# Shaping a minibinder against UPF0102 protein COW52_04010

The target, the bacterial UPF0102 protein COW52_04010: MHNLILGKIGERKAIRYLRKHGYVILTTNYRTPLGEIDIIAREENTLVFIEVKTRSNDGYGLPQEAVDRRKQHRLIRMAHAFLNDRGDQGMTCRFDVVAVLIGAAGRTREIELIRDAFVESSE

The starting binder, 87 residues long: MKLSKKVKEAIKEAKEMVANGFSEEELKAFVSKIFKELSNKETGDLMLWLLDAGDDNEGLGKILMIIFKGASEDIKKAYLKVLEENL

Structure prediction before any mutation:
Amino acid sequence: MHNLILGKIGERKAIRYLRKHGYVILTTNYRTPLGEIDIIAREENTLVFIEVKTRSNDGYGLPQEAVDRRKQHRLIRMAHAFLNDRGDQGMTCRFDVVAVLIGAAGRTREIELIRDAFVESSE
Amino acid sequence: MKLSKKVKEAIKEAKEMVANGFSEEELKAFVSKIFKELSNKETGDLMLWLLDAGDDNEGLGKILMIIFKGASEDIKKAYLKVLEENL
């Protein structure tokens, strides 16, 4: 499987999975000067910012990587920018990770939804 | 995504096979029919449909795998192009 589309397949799988589990997808690939948020969704009254981690078990995929703390901090800042732009008063927010393992032909081998994968530093 | 009549018929047959159960011989015959009757693009469209549907149905996912394993390089290229155009 060509690595250029592996991430796109993973995102497609994540979106389908999230919808089946009660998420409403608001936007994908939200770009800011600080970077990109893969998926922004709503679960009931919670705004959810989602990172998709895609890997392959056919020996040619990307290594599995955790969302490091620098990426976490960037995601939090991008989430605040999104909230400010939309004026979403009173909505709680959360950060989730969807880990997708892709096999031959792009077939899903495993999907794991890690709800509340990291938290905003307290202030 | 617009699906041709042939792709829609192939989807129906795949669903029936999974619902009724299928032998290895029936699966091979189905895959041979797909390669004979569908264009490369139509085969790619079918494979994308199976990719999505296979997440919810192991039998449909298995059918995708067998089509992929038997596909010519031209069919595999058509599948990748369909993926690129629809992802």

The site combines the target's first helix, which presents I5, I9, K8, R12, K13 and R16, with its strand and loop segment from A104 to T108. Binder helices 3, 4 and 5 and their neighboring loops face it.

Every structure here is computed, and every verdict on binding comes from those models, with nothing measured. Mutations are always in the binder, and each mutant is compared with the parent sequence, the best design up to that point.

## Target A105 and the first helix

Binder L64 and F68, in helix 4, both rest on target A105. Is predicted binding worse or better with L64F+F68V?

Better, and both mutations are kept. F64 stays on A105, while V68 has no steady contact in this model. The pose shifts: binder L48 reaches target R12, L51 trades target K13 for I9, and D52 forms a salt bridge with target R16. Moving the aromatic ring may let the binder settle more comfortably.

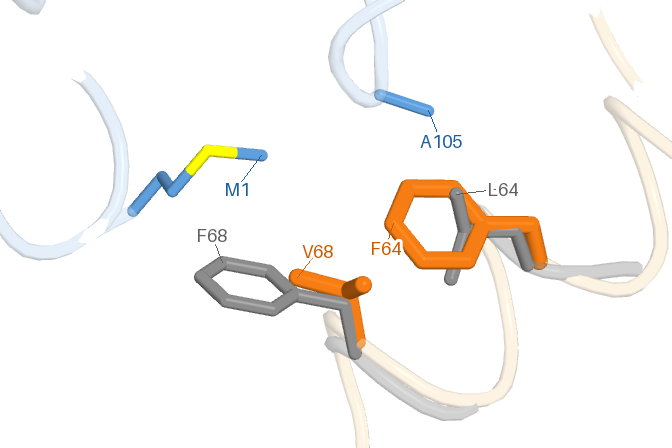
L64F+F68V near target M1 and A105, with the old binder laid onto the new pose, old side chains in gray, new ones in orange and target residues in blue. Each close-up shows one of several predicted models, with close polar atoms joined by dashes; some don't hold up in repeat predictions, and the text doesn't count them.

Binder D52, in helix 3, forms salt bridges with target R12 and R16, and Y79, in helix 5, touches target I5. How is D52E+Y79R predicted to bind compared with the parent sequence?

Far more weakly, with no reliable pose. A longer acid may misalign the bridges, or arginine may be unwelcome beside nonpolar I5.

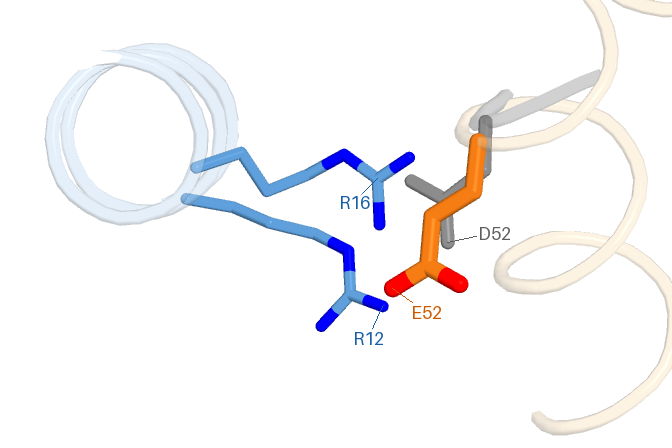
D52E, laid onto the earlier pose, with target R12 and R16.

Binder M65, in helix 4, lies against target A105, and K76, in helix 5, against target I5. How does predicted affinity change with M65E+K76L?

It rises, and both mutations join the parent sequence. E65 still touches A105, and L76 covers target M1 as well as I5. Leucine plausibly suits this greasy patch better than lysine, though E65 may contribute too.

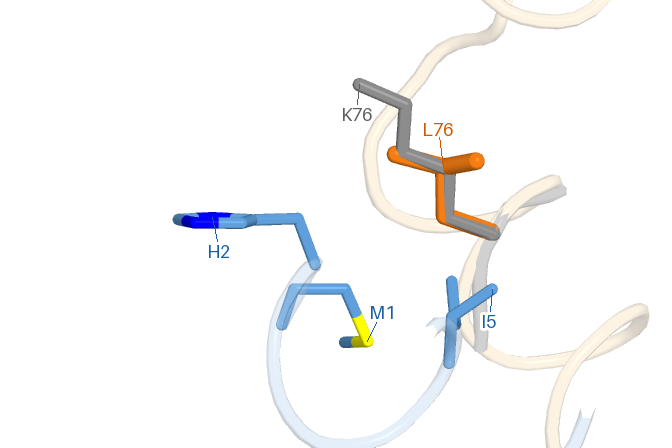
K76L with target M1, H2 and I5.

Binder G54, in helix 3, grazes target R107, and G61, in helix 4, grazes target A105. Would ordering G54A+G61Y be expected to give me a better binder?

Yes, and both are carried forward. A54 still only grazes R107, but Y61 lies against it and hydrogen-bonds to the backbone of target A104. Binder E58 gains a salt bridge with R107 and D55 packs against target T108, while E65 slips off A105. The new contacts may explain the gain, as may replacing flexible glycines in helices.

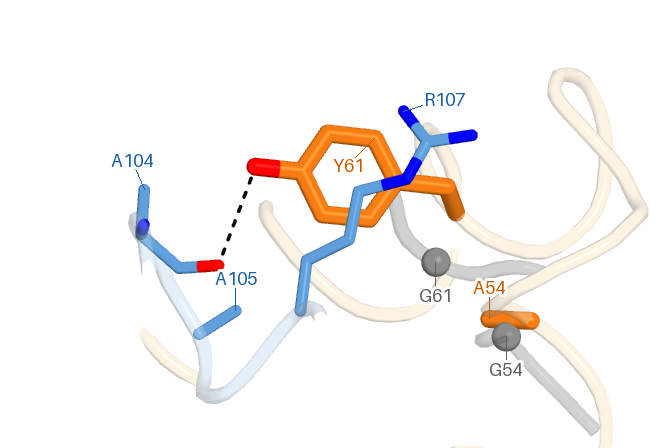
G54A+G61Y with target A104, A105 and R107.

## Target R12 and the segment around R107

In helix 3, binder L48 rests on target R12, and D52 pairs with target R12 and R16. Can I order L48I+D52R without a predicted loss of binding?

No, binding likely drops sharply, and no dependable pose emerges. R52 would put a positive charge against two arginines, although β-branched I48 could also fit the helix poorly.

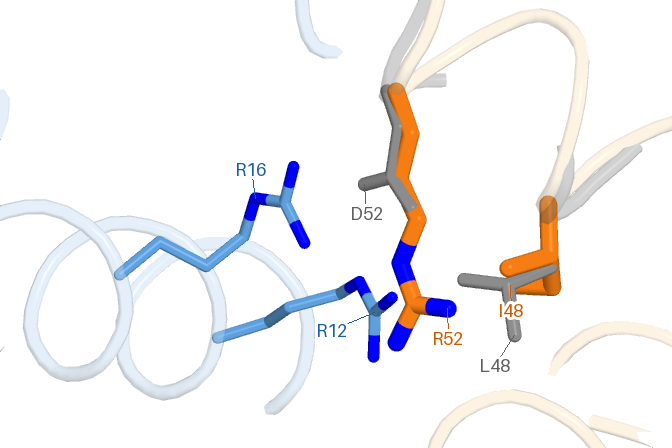
L48I+D52R, laid onto the earlier pose, with target R12 and R16.

Binder L48 touches target R12, and N86, in the final loop, hydrogen-bonds to it through the backbone. What happens to predicted binding with L48F+N86F?

It goes down. Both contacts survive, and only the packing of binder D55 on target T108 disappears. The contacts offer little explanation.

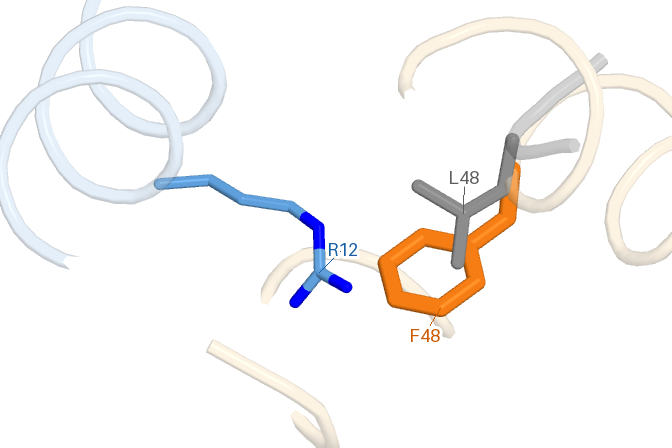
L48F with target R12.

Binder E65 only skims target A104 and A105, while L83, in helix 5, sits on target K8 and I9. Is modelled binding worse or better with E65L+L83F?

Far worse, despite added contacts. L65 packs against both alanines, and F83 also reaches target R12. However, binder L76, K77 and L80 lose target I5, M1 and L4, respectively. The larger ring may lever helix 5 away from the start of the target's helix.

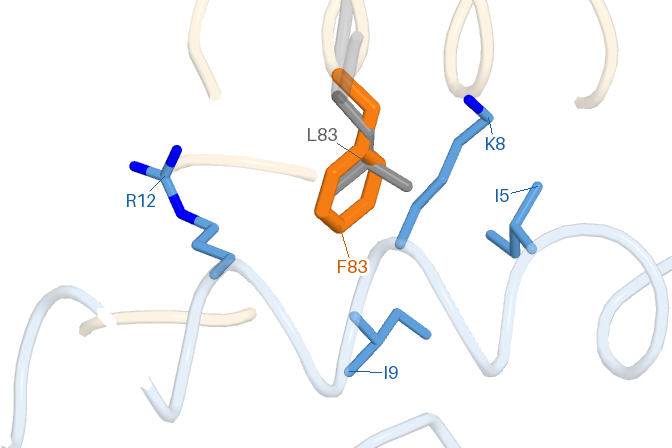
L83F with target I5, K8, I9 and R12.

Binder D55, in the loop after helix 3, forms a salt bridge with target K13 and hydrogen bonds with target T108. Y61 engages target A104 and R107. How is D55E+Y61L predicted to bind relative to the parent sequence?

About the same, so the parent sequence stays. E55 keeps its partners and, like A54, adds a backbone hydrogen bond to R107. L61 still covers R107 but loses the bond to A104, which thus appears dispensable here.

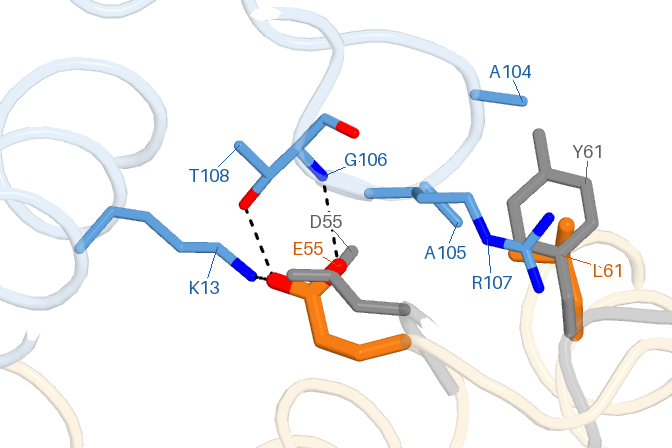
D55E+Y61L with target K13 and A104 to T108.

## Binder helix 3 and its neighbors

Binder L48 contacts target R12, and L51, a turn further along, sits between target I9 and G106. How does predicted affinity respond to L48H+L51Y?

It falls steeply. H48 stays on R12, and Y51 adds contact with target K13 and hydrogen bonds to G106 and T108. Binder D55 loses all its contacts with T108, suggesting that the tyrosine crowds it out.

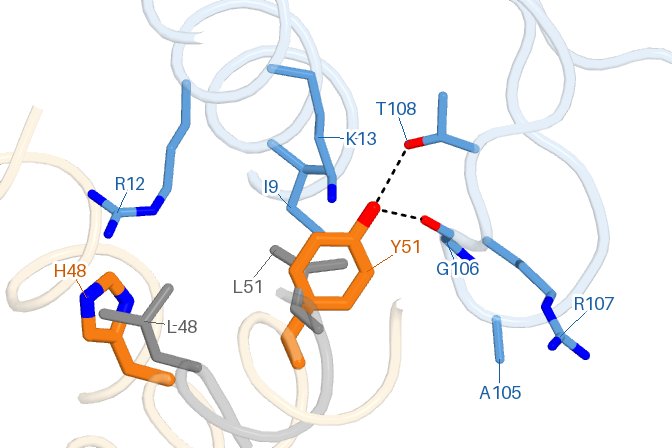
L48H+L51Y with target I9, R12, K13 and A105 to T108.

The same binder leucines, on target R12 and on I9 and G106, change in L48E+L51W. Would ordering it give me a better binder, going by the prediction?

No, a much worse one, without a credible pose. Tryptophan may be too large for this space, but the charge at 48 could be equally responsible.

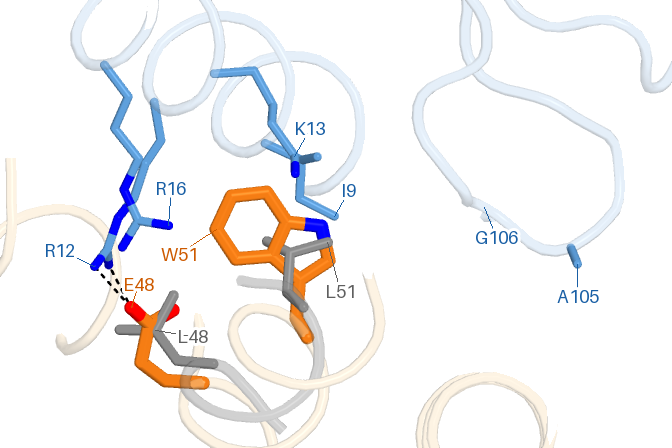
L48E+L51W with target I9, R12, K13, R16, A105 and G106.

Binder L48 leans on target R12, and L80, in helix 5, spans target M1, L4, I5 and K8. Can I order L48Q+L80M and expect to keep binding?

No, a large drop is predicted. Q48 adds a hydrogen bond to R12, but M80 loses M1 and binder L51 loses target G106. The new bond may be poor compensation for leucine's packing.

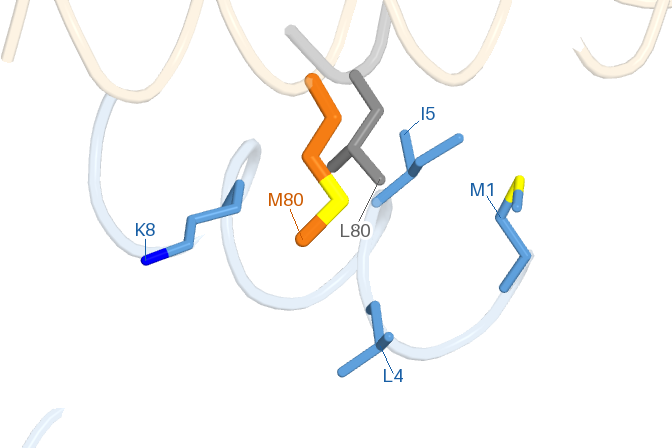
L80M with target M1, L4, I5 and K8.

Binder K77, in helix 5, touches target M1, and L48 touches target R12. What happens to computed binding with L48E+K77M?

It goes down a long way. E48 forms a salt bridge with R12, while M77 has no steady contact. Every mutant that replaces L48 fares worse, which suggests that leucine's shape matters more than a polar partner for R12, although none changes it alone.

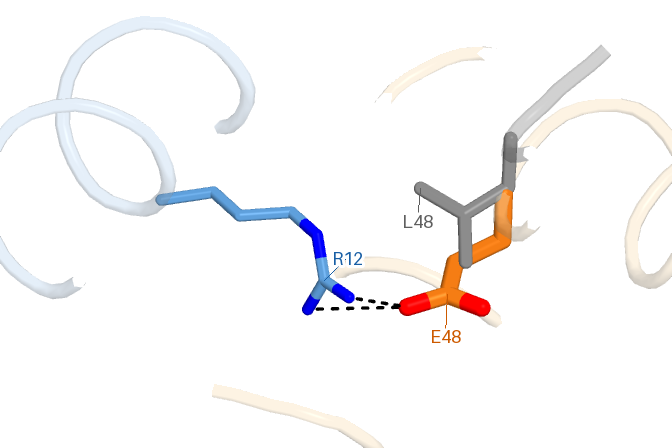
L48E with target R12.

## Helix 5 and the loops

Binder L83 covers target K8 and I9, and the terminal L87 nestles among target E11, R12, I15 and T28. Is predicted binding worse or better with L83Y+L87A?

Far worse, with no trustworthy pose. Alanine would leave much of that surface uncovered, and a ring at 83 may again be too bulky.

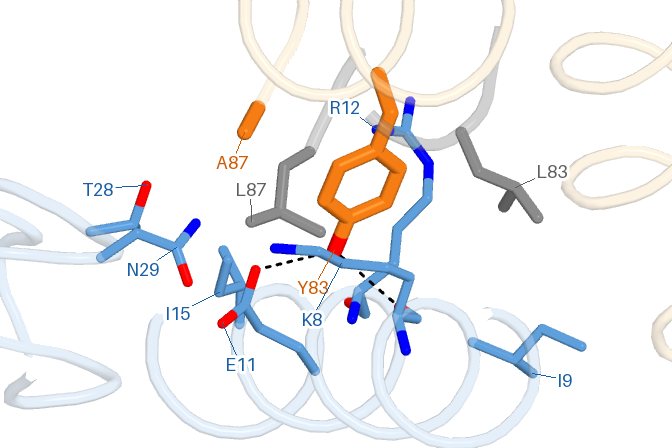
L83Y+L87A with target K8, I9, E11, R12, I15, T28 and N29.

Binder D55 links target K13 and T108, and L76 rests on target I5. How is D55E+L76F predicted to compare with the parent sequence?

It binds much as the parent does and is not adopted. E55 keeps the salt bridge and hydrogen bonds but stops packing on T108, and F76 stays on I5. Both positions seem to have some room.

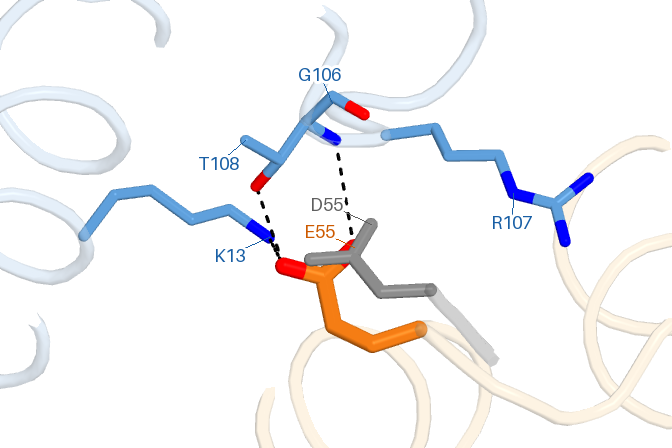
D55E with target K13 and G106 to T108.

Binder D55 holds target K13 and T108, while L80 covers target M1, L4, I5 and K8. What does D55E+L80K do to predicted affinity?

It falls. E55 keeps its polar contacts, but K80 loses M1 and K8, and binder K77 also leaves M1. Since D55E appears in two neutral mutants, the likelier cause is lysine on a greasy patch beside the positive target K8.

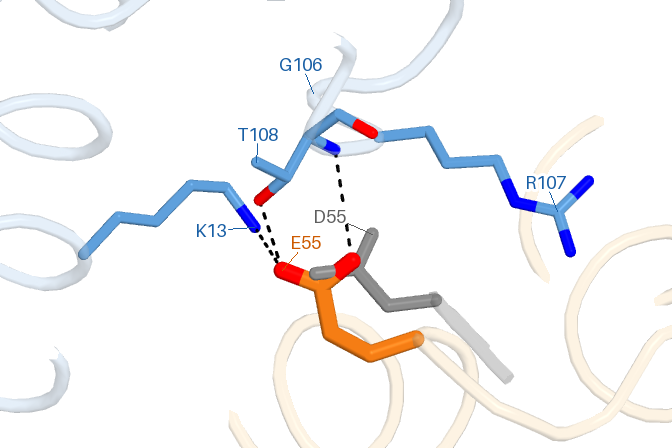
D55E with target K13, G106, R107 and T108.

Binder E37, in helix 2, has no steady target contact, while L51 touches target I9 and G106. Would ordering E37K+L51A be expected to improve on my binder?

No, it is predicted to be much worse. Neither new residue holds a contact, and binder D55 stops packing on target T108. Alanine probably leaves a gap, though the charge reversal could matter too.

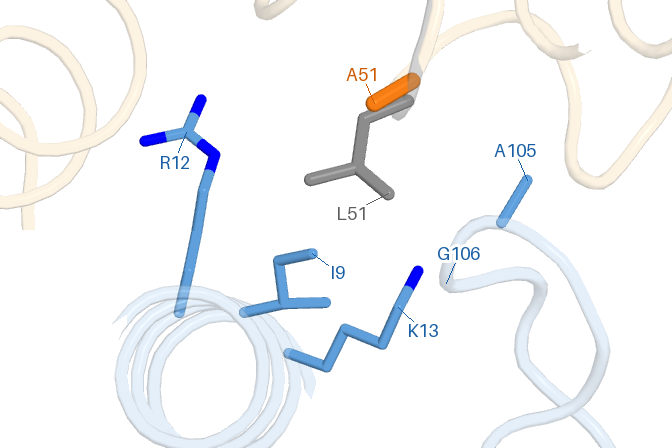
L51A with target I9, R12, K13, A105 and G106.

Binder E65 brushes target A104 and A105, and L76 meets target I5. Can I order E65Y+L76H without worrying about binding?

Yes, predicted binding holds steady, so the parent sequence is retained. Y65 lies against A104 and H76 against I5, while binder L87 loses target I15. These two positions appear tolerant.

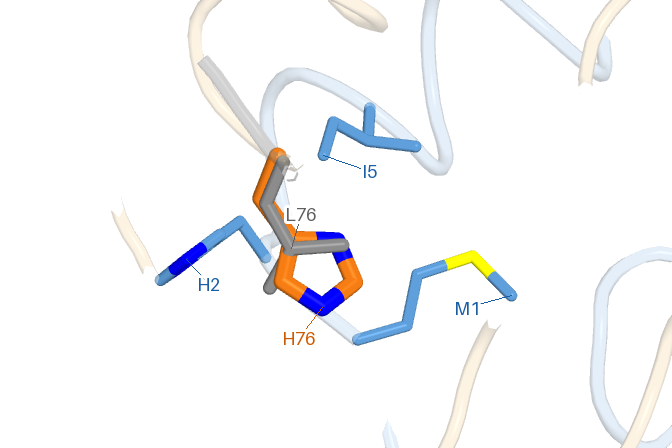
L76H with target M1, H2 and I5.

## The whole interface

The best design carries G54A+G61Y+L64F+M65E+F68V+K76L. It is predicted to bind far better than the start, with a confidently modelled interface.

Its sequence: MKLSKKVKEAIKEAKEMVANGFSEEELKAFVSKIFKELSNKETGDLMLWLLDAADDNEGLYKIFEIIVKGASEDILKAYLKVLEENL

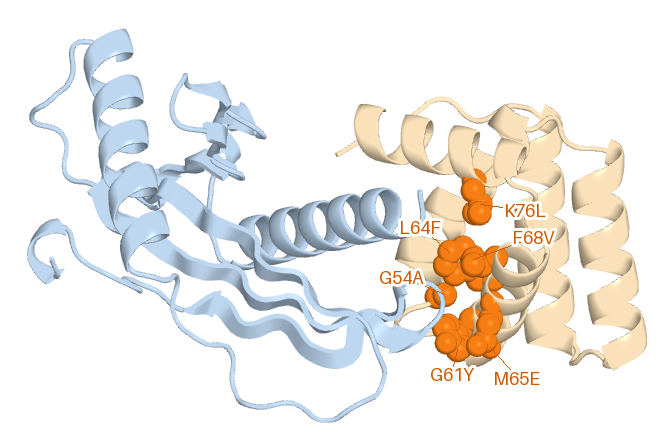
The final complex, with the target in pale blue, the binder in pale orange and side chains that differ from the start as orange spheres.

Because the mutations come in pairs, preferences at single positions are inferences. Along the target's first helix, the predictions favor leucines at binder 48, 51, 80, 83 and 87, covering target L4, I5, I9, I15 and the nonpolar stems of K8 and R12. Binder Y79 adds cover on target I5, where 76 accepts leucine, phenylalanine or histidine.

They also favor acids facing the target's positive charges: binder D52 for R12 and R16, aspartate or glutamate at 55 for K13 and T108, and E58 for R107. Tyrosine or leucine at binder 61 covers target R107, and F64 and V68 both touch target A105 in the final model.

The predictions argue against replacing binder L48, putting rings at 51 or 83, shrinking 51 or 87 to alanine, and placing positive charge at 52, 79 or 80. Extra hydrogen bonds or salt bridges bring no predicted benefit in mutants that give up these leucines.